Interface substitutions in a minibinder against a Hyphomicrobiales cupin domain-containing protein

Target sequence: MATLIDPEKLPWKRWRGLETARFKLIFSGDRTPTGELTFGLAELEPGEELSRHRHEEAEVYVILSGEGICEVGSERHHLRPGLALHIPAAMPHRTLAEGEEPLRWLFAFAADSFGEVRYTQDEAEASSGKRSDSEAAPRQLGNDPELSNPDATPGTGMLPDLGSNDPNAQPSG

Starting binder sequence: SPNSMSEEEFEEIMKEEKKVAEEFFKEKERKGPGGDKLEERLAKATVLIKMLLAMKRIRKSGNKKAEAKLTKLINEFVERSNQ

Predicted structure:
């Protein structure tokens, strides 16, 4: 049995802790009778970024419109419409919209639902400016992205749309 | 284990993914520069989604050599398809 989704009727959502980007979940097993694939549409306005993060699931992007940069590990990739990008499992990545038009792309993970994708943000580490050497050992504030983001779960009040927060929308690492 | 994968099963997956990639490039070449750009983007996404589904199966098997080979195939497809 096929499942047909009209993305125009889906609510916009935001990633918890990555809230400048917005997305629509097209297929996700918690909402559609679809396993194996989580699939959606993401958008950044010019100058906005989807901050550096990682997850165990390999991911692909296909760019629909706009321009930008995606950093994958240590590599920088300039984005234009039509390009595909493969983000290998567990590779940190960051996306920045540039130009004058929104950056829009399709994203996919081979995951049953969005909520099973655990997003991790490692401690921000300046090459010369670690916070305090006496407190560099793993601690709740310094090494845990959930604890450096006081709102670690998507909140209904954080999204402008009626699509309500997806309790699985932004697993934190 | 119910998630184990034989070498023959892995080889069949790789053969299928290579075939799908080849078909994409043959069709792109057949249509030439006058081909529909939206159609090409959707075809590219279709191939990549199929490869991701294969990657999930391979990662569940725990076969790291197989995972590396499929990662390389995906990267090669992406690089060539972006040209």
């Amino acid at each position: 049995m096929a499942t047909l989704i009209d993305p125009e009727k889906l609510p916009w959502k935001r990633w918890r802790g990555l809230e400048t980007a917005r997305f629509k979940l097209i297929f996700s097993g918690d909402r559609t009778p679809t396993g194996e694939l989580t699939f959606g549409l993401a958008e950044l306005e010019p100058g906005e970024e989807l901050s550096r993060h990682r997850h165990e699931e390999a991911e692909v992007y296909v760019i629909l419109s706009g321009e930008g940069i995606c950093e994958v590990g240590s590599e920088r990739h300039h984005l234009r419409p039509g390009l595909a990008l493969h983000i290998p499992a567990a590779m940190p990545h960051r996306t920045l919209a540039e130009g004058e038009e929104p950056l829009r792309w399709l994203f996919a993970f081979a995951a049953d639902s969005f909520g099973e994708v655990r997003y991790t943000q490692d401690e921000a580490e300046a090459s010369s400016g670690k916070r305090s050497d006496s407190e560099a050992a793993p601690r709740q504030l310094g090494n845990d992205p959930e604890l450096s983001n006081p709102d670690a779960t998507p909140g209904t009040g954080m999204l402008p749309d009626l699509g309500s927060n997806d309790p699985n929308a932004q697993p934190s690492g | 284990s119910p998630n184990s994968m034989s070498e023959e099963e892995f080889e069949e997956i790789m053969k299928e993914e290579k075939k799908v990639a080849e078909e994409f490039f043959k069709e792109k070449e057949r249509k030439g520069p006058g081909g529909d750009k939206l159609e090409e983007r959707l075809a590219k996404a279709t191939v990549l989604i199929k490869m991701l589904l294969a990657m999930k199966r391979i990662r569940k098997s725990g076969n790291k050599k197989a995972e590396a080979k499929l990662t390389k195939l995906i990267n090669e497809f992406v690089e060539r398809s972006n040209q």

The site on this cupin domain-containing protein is a largely nonpolar stretch of strands, including target V60, V62, A84 and A108, bordered by loops that carry the acidic E36, E56 and D112. The 83-residue minibinder lays helix 2 across these strands, while helix 3 meets target R80, L83, A84 and H86. All structures and binding changes described here are computed, and none has been measured in the laboratory. Each mutant is compared with the working design, the best sequence up to that point.

T71Q with N82F: a much worse binder, as predicted. In the starting design, binder N82 on helix 3 rests against target L83 and hydrogen bonds to the A84 backbone, while its own backbone bonds to target R80. Binder T71 only grazes target H86. The mutant cannot be placed reliably on the target. Phenylalanine has no amide to pair with a strand backbone, which may contribute to the loss.

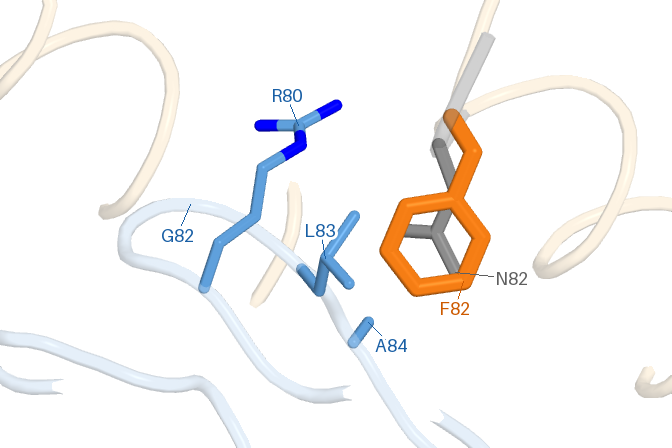
Binder N82F overlaid on the starting pose near target R80, L83 and A84, with the old side chain gray, the new one orange and target residues blue. The close-ups each come from a single predicted structure, whose polar contacts are dashed; the text goes by what most predictions agree on, which may be fewer bonds.

On this prediction, R41I with K56R would make binding stronger. Binder I41 keeps the contact with target G82 but gives up P81. Binder R56 retains the lysine's salt bridge to target D112 and its contact with A110, and also reaches E36 and A111. The broad guanidinium group plausibly suits this acidic edge, although neither substitution is tested alone. Both are carried forward.

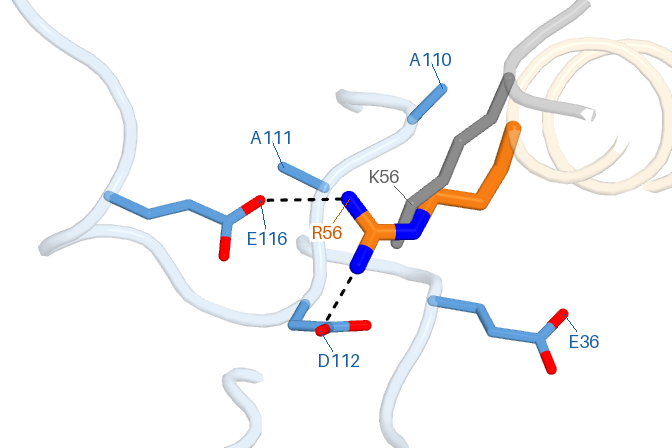
Binder K56R beside target E36, A110, A111 and D112.

Introduced into the working design, E39A with I41Y produces a large gain in predicted binding. Binder position 39 has no persistent contact before or after. Where I41 meets only target G82, Y41 spreads over L64, P81 and G82. Farther along the helix, binder I49, L52 and L53 pick up target A108, F109 and A110, respectively, while binder R59 loses a hydrogen bond to the target E56 backbone. Wider coverage by the aromatic ring is the likelier source of the gain. Both substitutions join the working design.

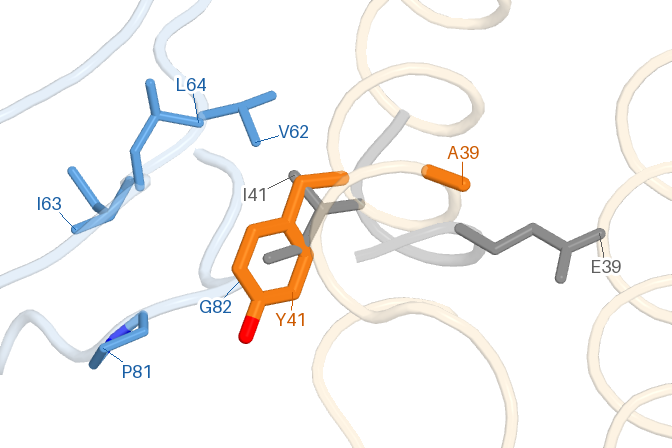
Binder I41Y and E39A, shown with target L64, P81 and G82.

E7K with Y41I: a far weaker binder in the model. Binder position 7, on helix 1, makes no lasting contact with either charge. Isoleucine at 41 again touches only target G82, and binder A45, I49 and L53 lose target V62, A108 and A110, respectively. Because A39 is still present, the result supports tyrosine as the main source of the preceding gain.

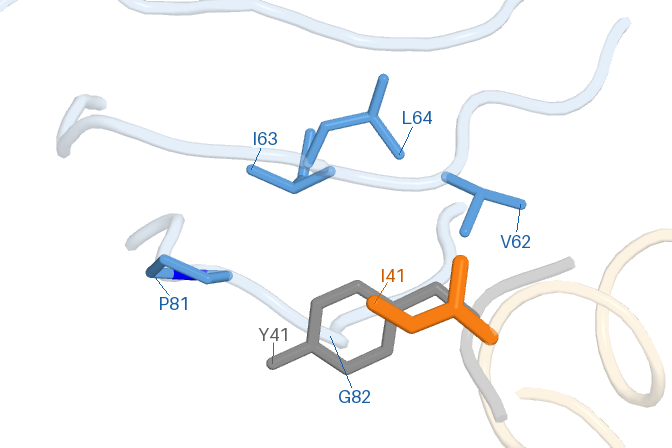
Binder Y41I against target V62, L64, P81 and G82.

Y41F with K44M would, by this calculation, make binding much weaker. Binder F41 lies against target V62, I63, L64 and G82 but no longer meets P81. Binder M44 stays on target A84 without the lysine's hydrogen bond to the G82 backbone. An aromatic ring alone may be insufficient at 41, but the missing hydroxyl cannot be separated from the change at 44.

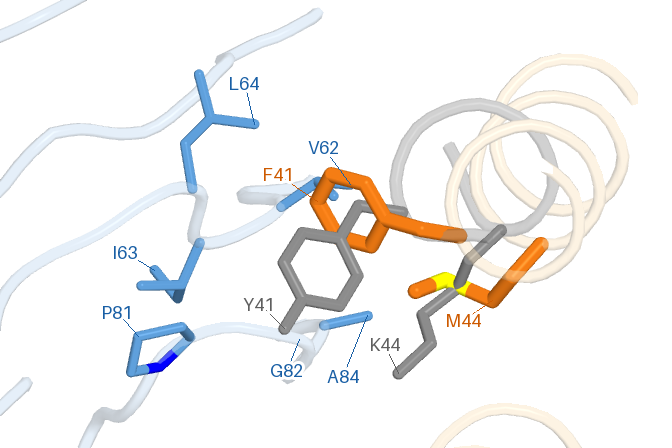
Binder Y41F and K44M near target V62, L64, P81, G82 and A84.

In the working design, A45Y with I74H produces a large loss in computed binding. Binder A45 touches target V62, whereas Y45 also reaches V60, L106 and A108 and hydrogen bonds to the F107 backbone. Binder H74 sits on target H86, as the isoleucine does. Meanwhile, binder Y41 loses target L64, and binder I49 loses target F39 and A108. The bulky tyrosine may therefore gain its contacts at the expense of its neighbors.

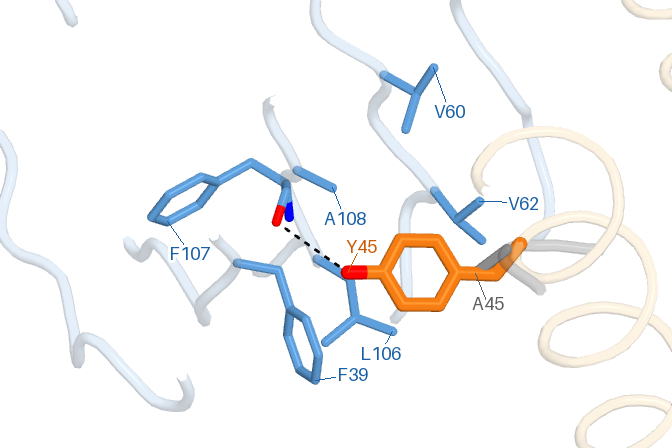
Binder A45Y among target V60, V62, L106, F107 and A108.

Y41I with R56K: a much poorer predicted binder. Binder position 41 gives up target L64 and P81. Lysine at binder 56 preserves the salt bridge to target D112 and the contact with A110, but not that with E36. Both reversions shrink the surface covered, and keeping the charge pair is apparently not enough to compensate.

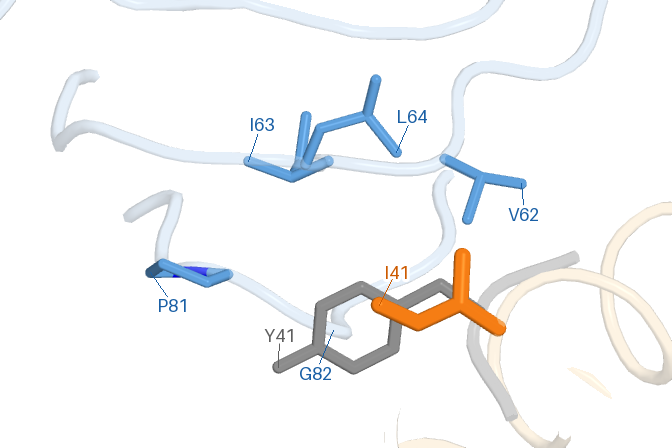
Binder Y41I beside target I63, L64, P81 and G82.

On this prediction, L48W with L53V would make binding far weaker. In the working design, binder L48 rests on target V60 in the middle of the site, and binder L53 meets target E36 and A110. The mutant has no dependable bound arrangement, so its contacts are unknown. Tryptophan may be too large for the center, while valine shortens the reach at 53 and is less favorable in a helix.

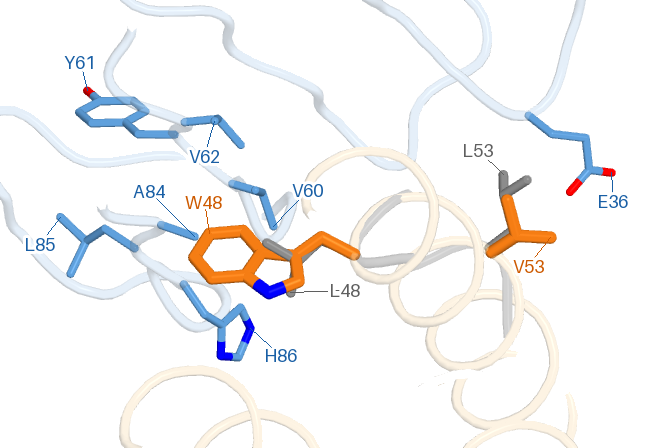
Binder L48W and L53V with target E36, V60, V62 and H86.

Introduced together, K44E and I49K produce a steep loss in modelled binding. Beforehand, binder K44 donates a hydrogen bond to the target G82 backbone, and binder I49 lies against target L37, F39 and A108. Afterward, the placement of the binder is uncertain. Glutamate cannot donate that bond, and lysine brings a charge to a nonpolar patch, so either could be responsible.

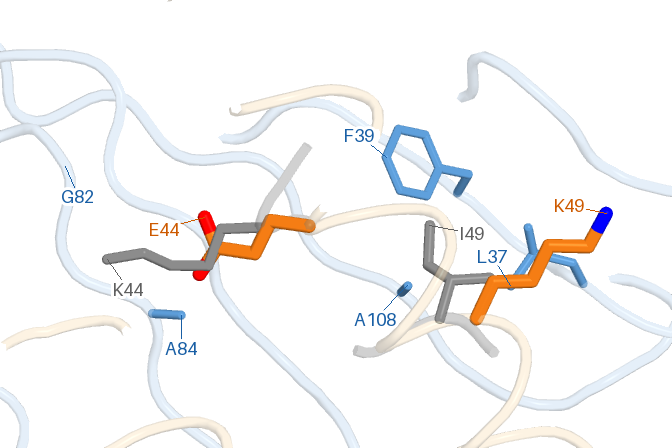
Binder I49K and K44E near target L37, F39, G82, A84 and A108.

L52A with I74V: a far worse binder by computation. Binder L52 normally fits among target A58, E59, V60, A108 and F109, and binder I74 leans on target H86. No trustworthy complex emerges for the mutant. Both substitutions remove nonpolar bulk, and the deeper cut at the well-surrounded position 52 probably costs more.

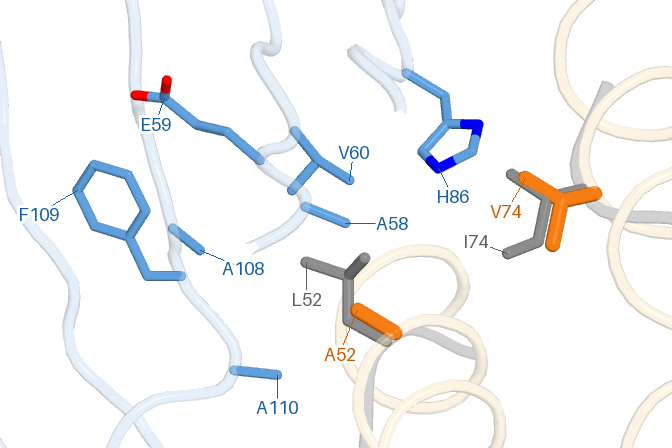
Binder L52A and I74V with target A58, V60, H86, A108 and F109.

Y41A with L52M is expected to make binding much weaker. Binder A41 only brushes the target surface around L64 and G82 that the tyrosine covers. Binder M52 keeps all the leucine's partners and adds target A110, but binder I49 and L53 lose target A108 and A110, respectively. Removal of the ring is a sufficient-looking explanation, though methionine may also disturb the adjacent packing.

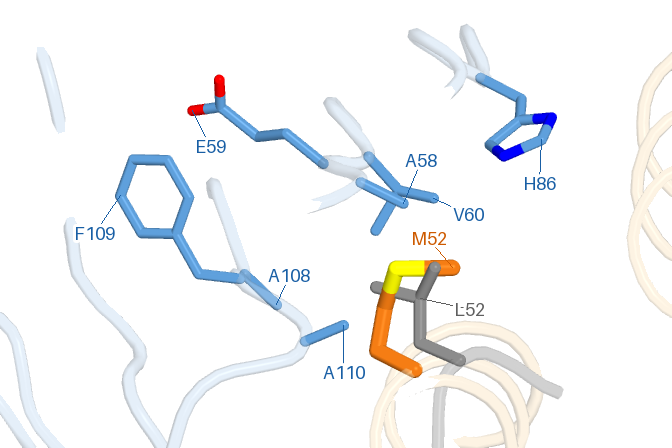
Binder L52M among target A58, E59, V60, A108, F109 and A110.

Placed in the working design, K44R with R56A produces a large predicted loss in binding. The binder is not positioned with any certainty, so it is unclear whether R44 could keep the lysine's contacts with target G82 and A84. Alanine at binder 56 cannot form the salt bridge to target D112, which suggests that this end of helix 2 loses an anchor.

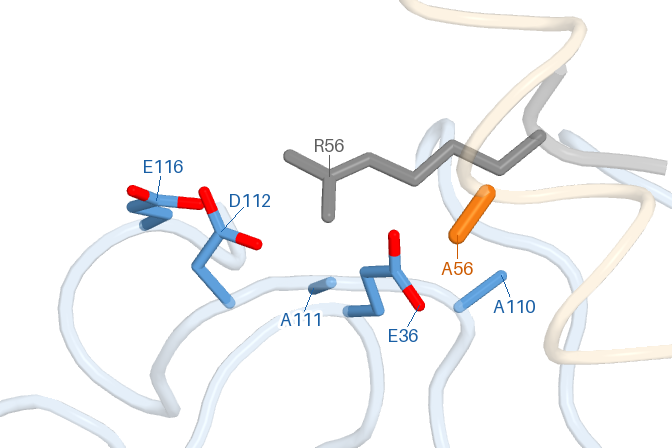
Binder R56A beside target E36, A110 and D112.

L53Y with N82L: a much weaker binder in the prediction. The mutant yields no reliable interface to inspect. Tyrosine adds bulk where binder L53 meets target E36 and A110. Leucine approximates the size of binder N82 but lacks the amide that can bond to the target A84 backbone. As with N82F, loss of that polar group is a plausible cause, but it is not isolated.

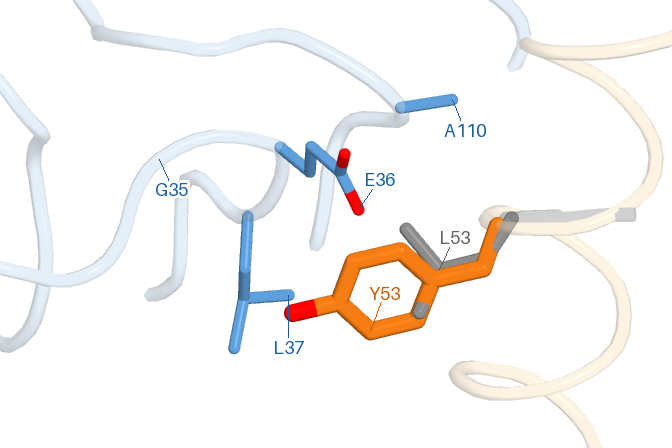
Binder L53Y near target G35, E36, L37 and A110.

According to the model, L53Y with R56F would make binding far weaker. Binder Y53 keeps target E36 but loses A110. Binder F56 lies on target A110 and A111, without the arginine's contact with E36 or its salt bridge to D112. Nonpolar contact seems a poor replacement for a positive charge here, although L53Y is shared with the preceding mutant and may carry its own cost.

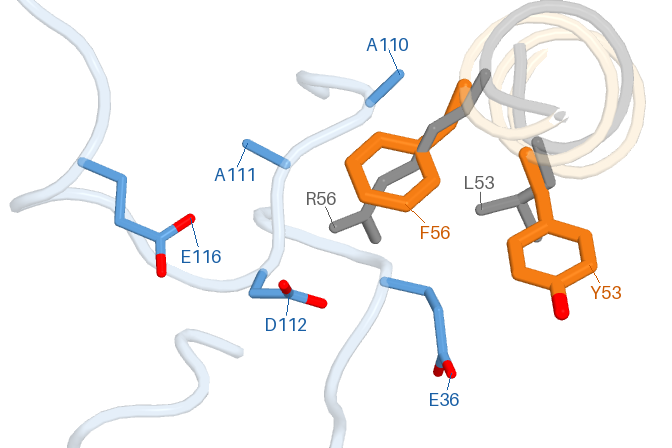
Binder R56F and L53Y with target E36, A110, A111 and D112.

Introduced into the working design, K44L with N75D produces a gain in predicted binding. Binder L44 gives up the hydrogen bond to target G82, stays on A84 and reaches V62, which binder A45 no longer contacts. Binder D75 hydrogen bonds to target H86, as the asparagine does. Leucine may better match the nonpolar strands, and a carboxylate may be a better partner for histidine. The hydrogen bond from position 44 thus appears dispensable, at least in this pairing. Both substitutions are carried forward.

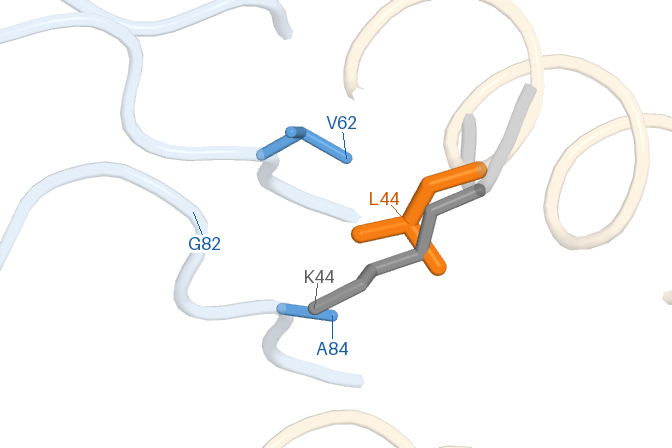
Binder K44L against target V62, G82 and A84.

L52S with D75E: a far poorer binder, as computed. No bound orientation is well supported. Serine puts a small polar group where binder L52 fills the space around target V60, A108 and F109, echoing the loss seen with the L52A mutant. The extra methylene of glutamate at binder 75 could also misalign the hydrogen bond to target H86.

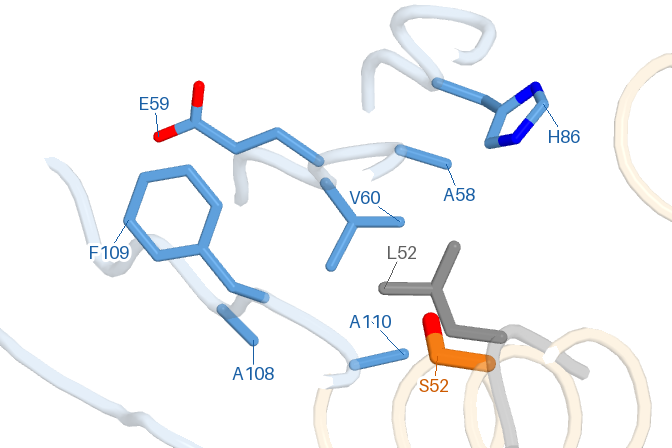
Binder L52S among target A58, E59, V60, A108 and F109.

On this prediction, L48I with N82Q would make binding much weaker. Although both substitutions are conservative, the mutant cannot be confidently seated on the target. Isoleucine moves the branch point of the binder side chain facing target V60, and glutamine extends the amide facing the target A84 backbone. One or both positions seem to depend on exact geometry as well as chemical class.

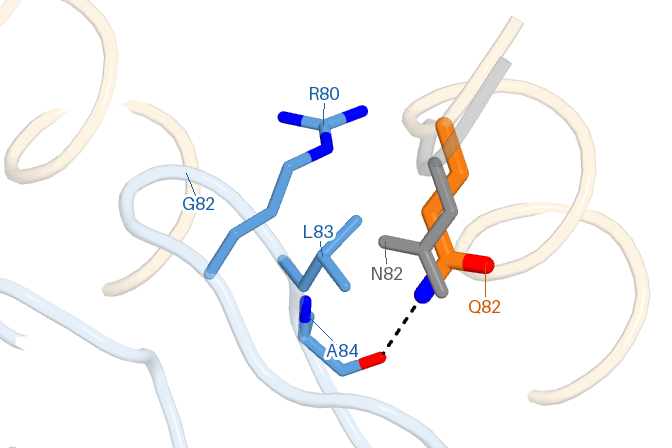
Binder N82Q beside target R80, G82, L83 and A84.

Added to the working design, Y41W with L44F produces a large loss in expected binding. Binder Y41 covers target V62, L64, P81 and G82, and binder L44, a helical turn away, shares target V62 and touches A84. The mutant complex is too uncertain for new contacts to be assigned. Enlarging both neighbors may overcrowd their shared surface.

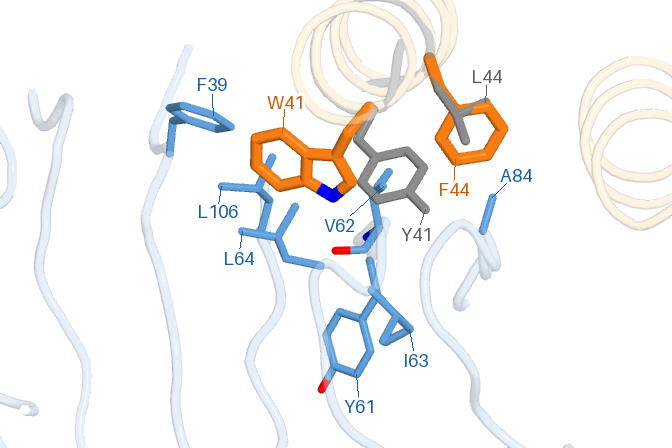
Binder Y41W and L44F overlaid on the working design's pose, near target V62, I63, L64 and A84.

The best design overall carries E39A, R41Y, K44L, K56R and N75D relative to the start. It is predicted to bind far better than the starting design, and its interface is modelled with confidence.

Final binder sequence: SPNSMSEEEFEEIMKEEKKVAEEFFKEKERKGPGGDKLAEYLALATVLIKMLLAMRRIRKSGNKKAEAKLTKLIDEFVERSNQ

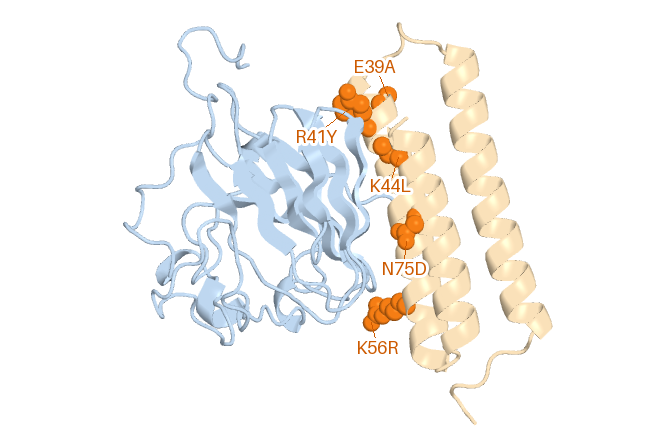
The whole final complex, with the target pale blue, the binder pale orange and side chains that differ from the start as orange spheres.

Against this target, the predictions favor a closely fitted nonpolar face on binder helix 2. Tyrosine at 41 is the best-supported choice, covering target V62, L64, P81 and G82. Medium-sized aliphatic side chains complete the face: binder L44 on target V62 and A84, L48 on target V60, I49 on target L37, F39 and A108, L52 between the target segments around V60 and F109, and L53 on target E36 and A110. At the margins they favor specific polar partners, namely arginine at binder 56 for target D112, a short hydrogen-bonding residue such as aspartate at 75 for target H86, and asparagine at 82 for the target A84 backbone. Binder I74 and V78 add nonpolar support from helix 3.

The predictions disfavor mutants that replace binder Y41 or N82, shrink L52, put a charge at 49, remove the positive charge at 56, or introduce large aromatics at 44, 45, 48 or 53. Because every mutant pairs two substitutions, these single-position preferences remain inferences. Taken together, they favor side chains that fill the available space while leaving neighboring packing largely intact.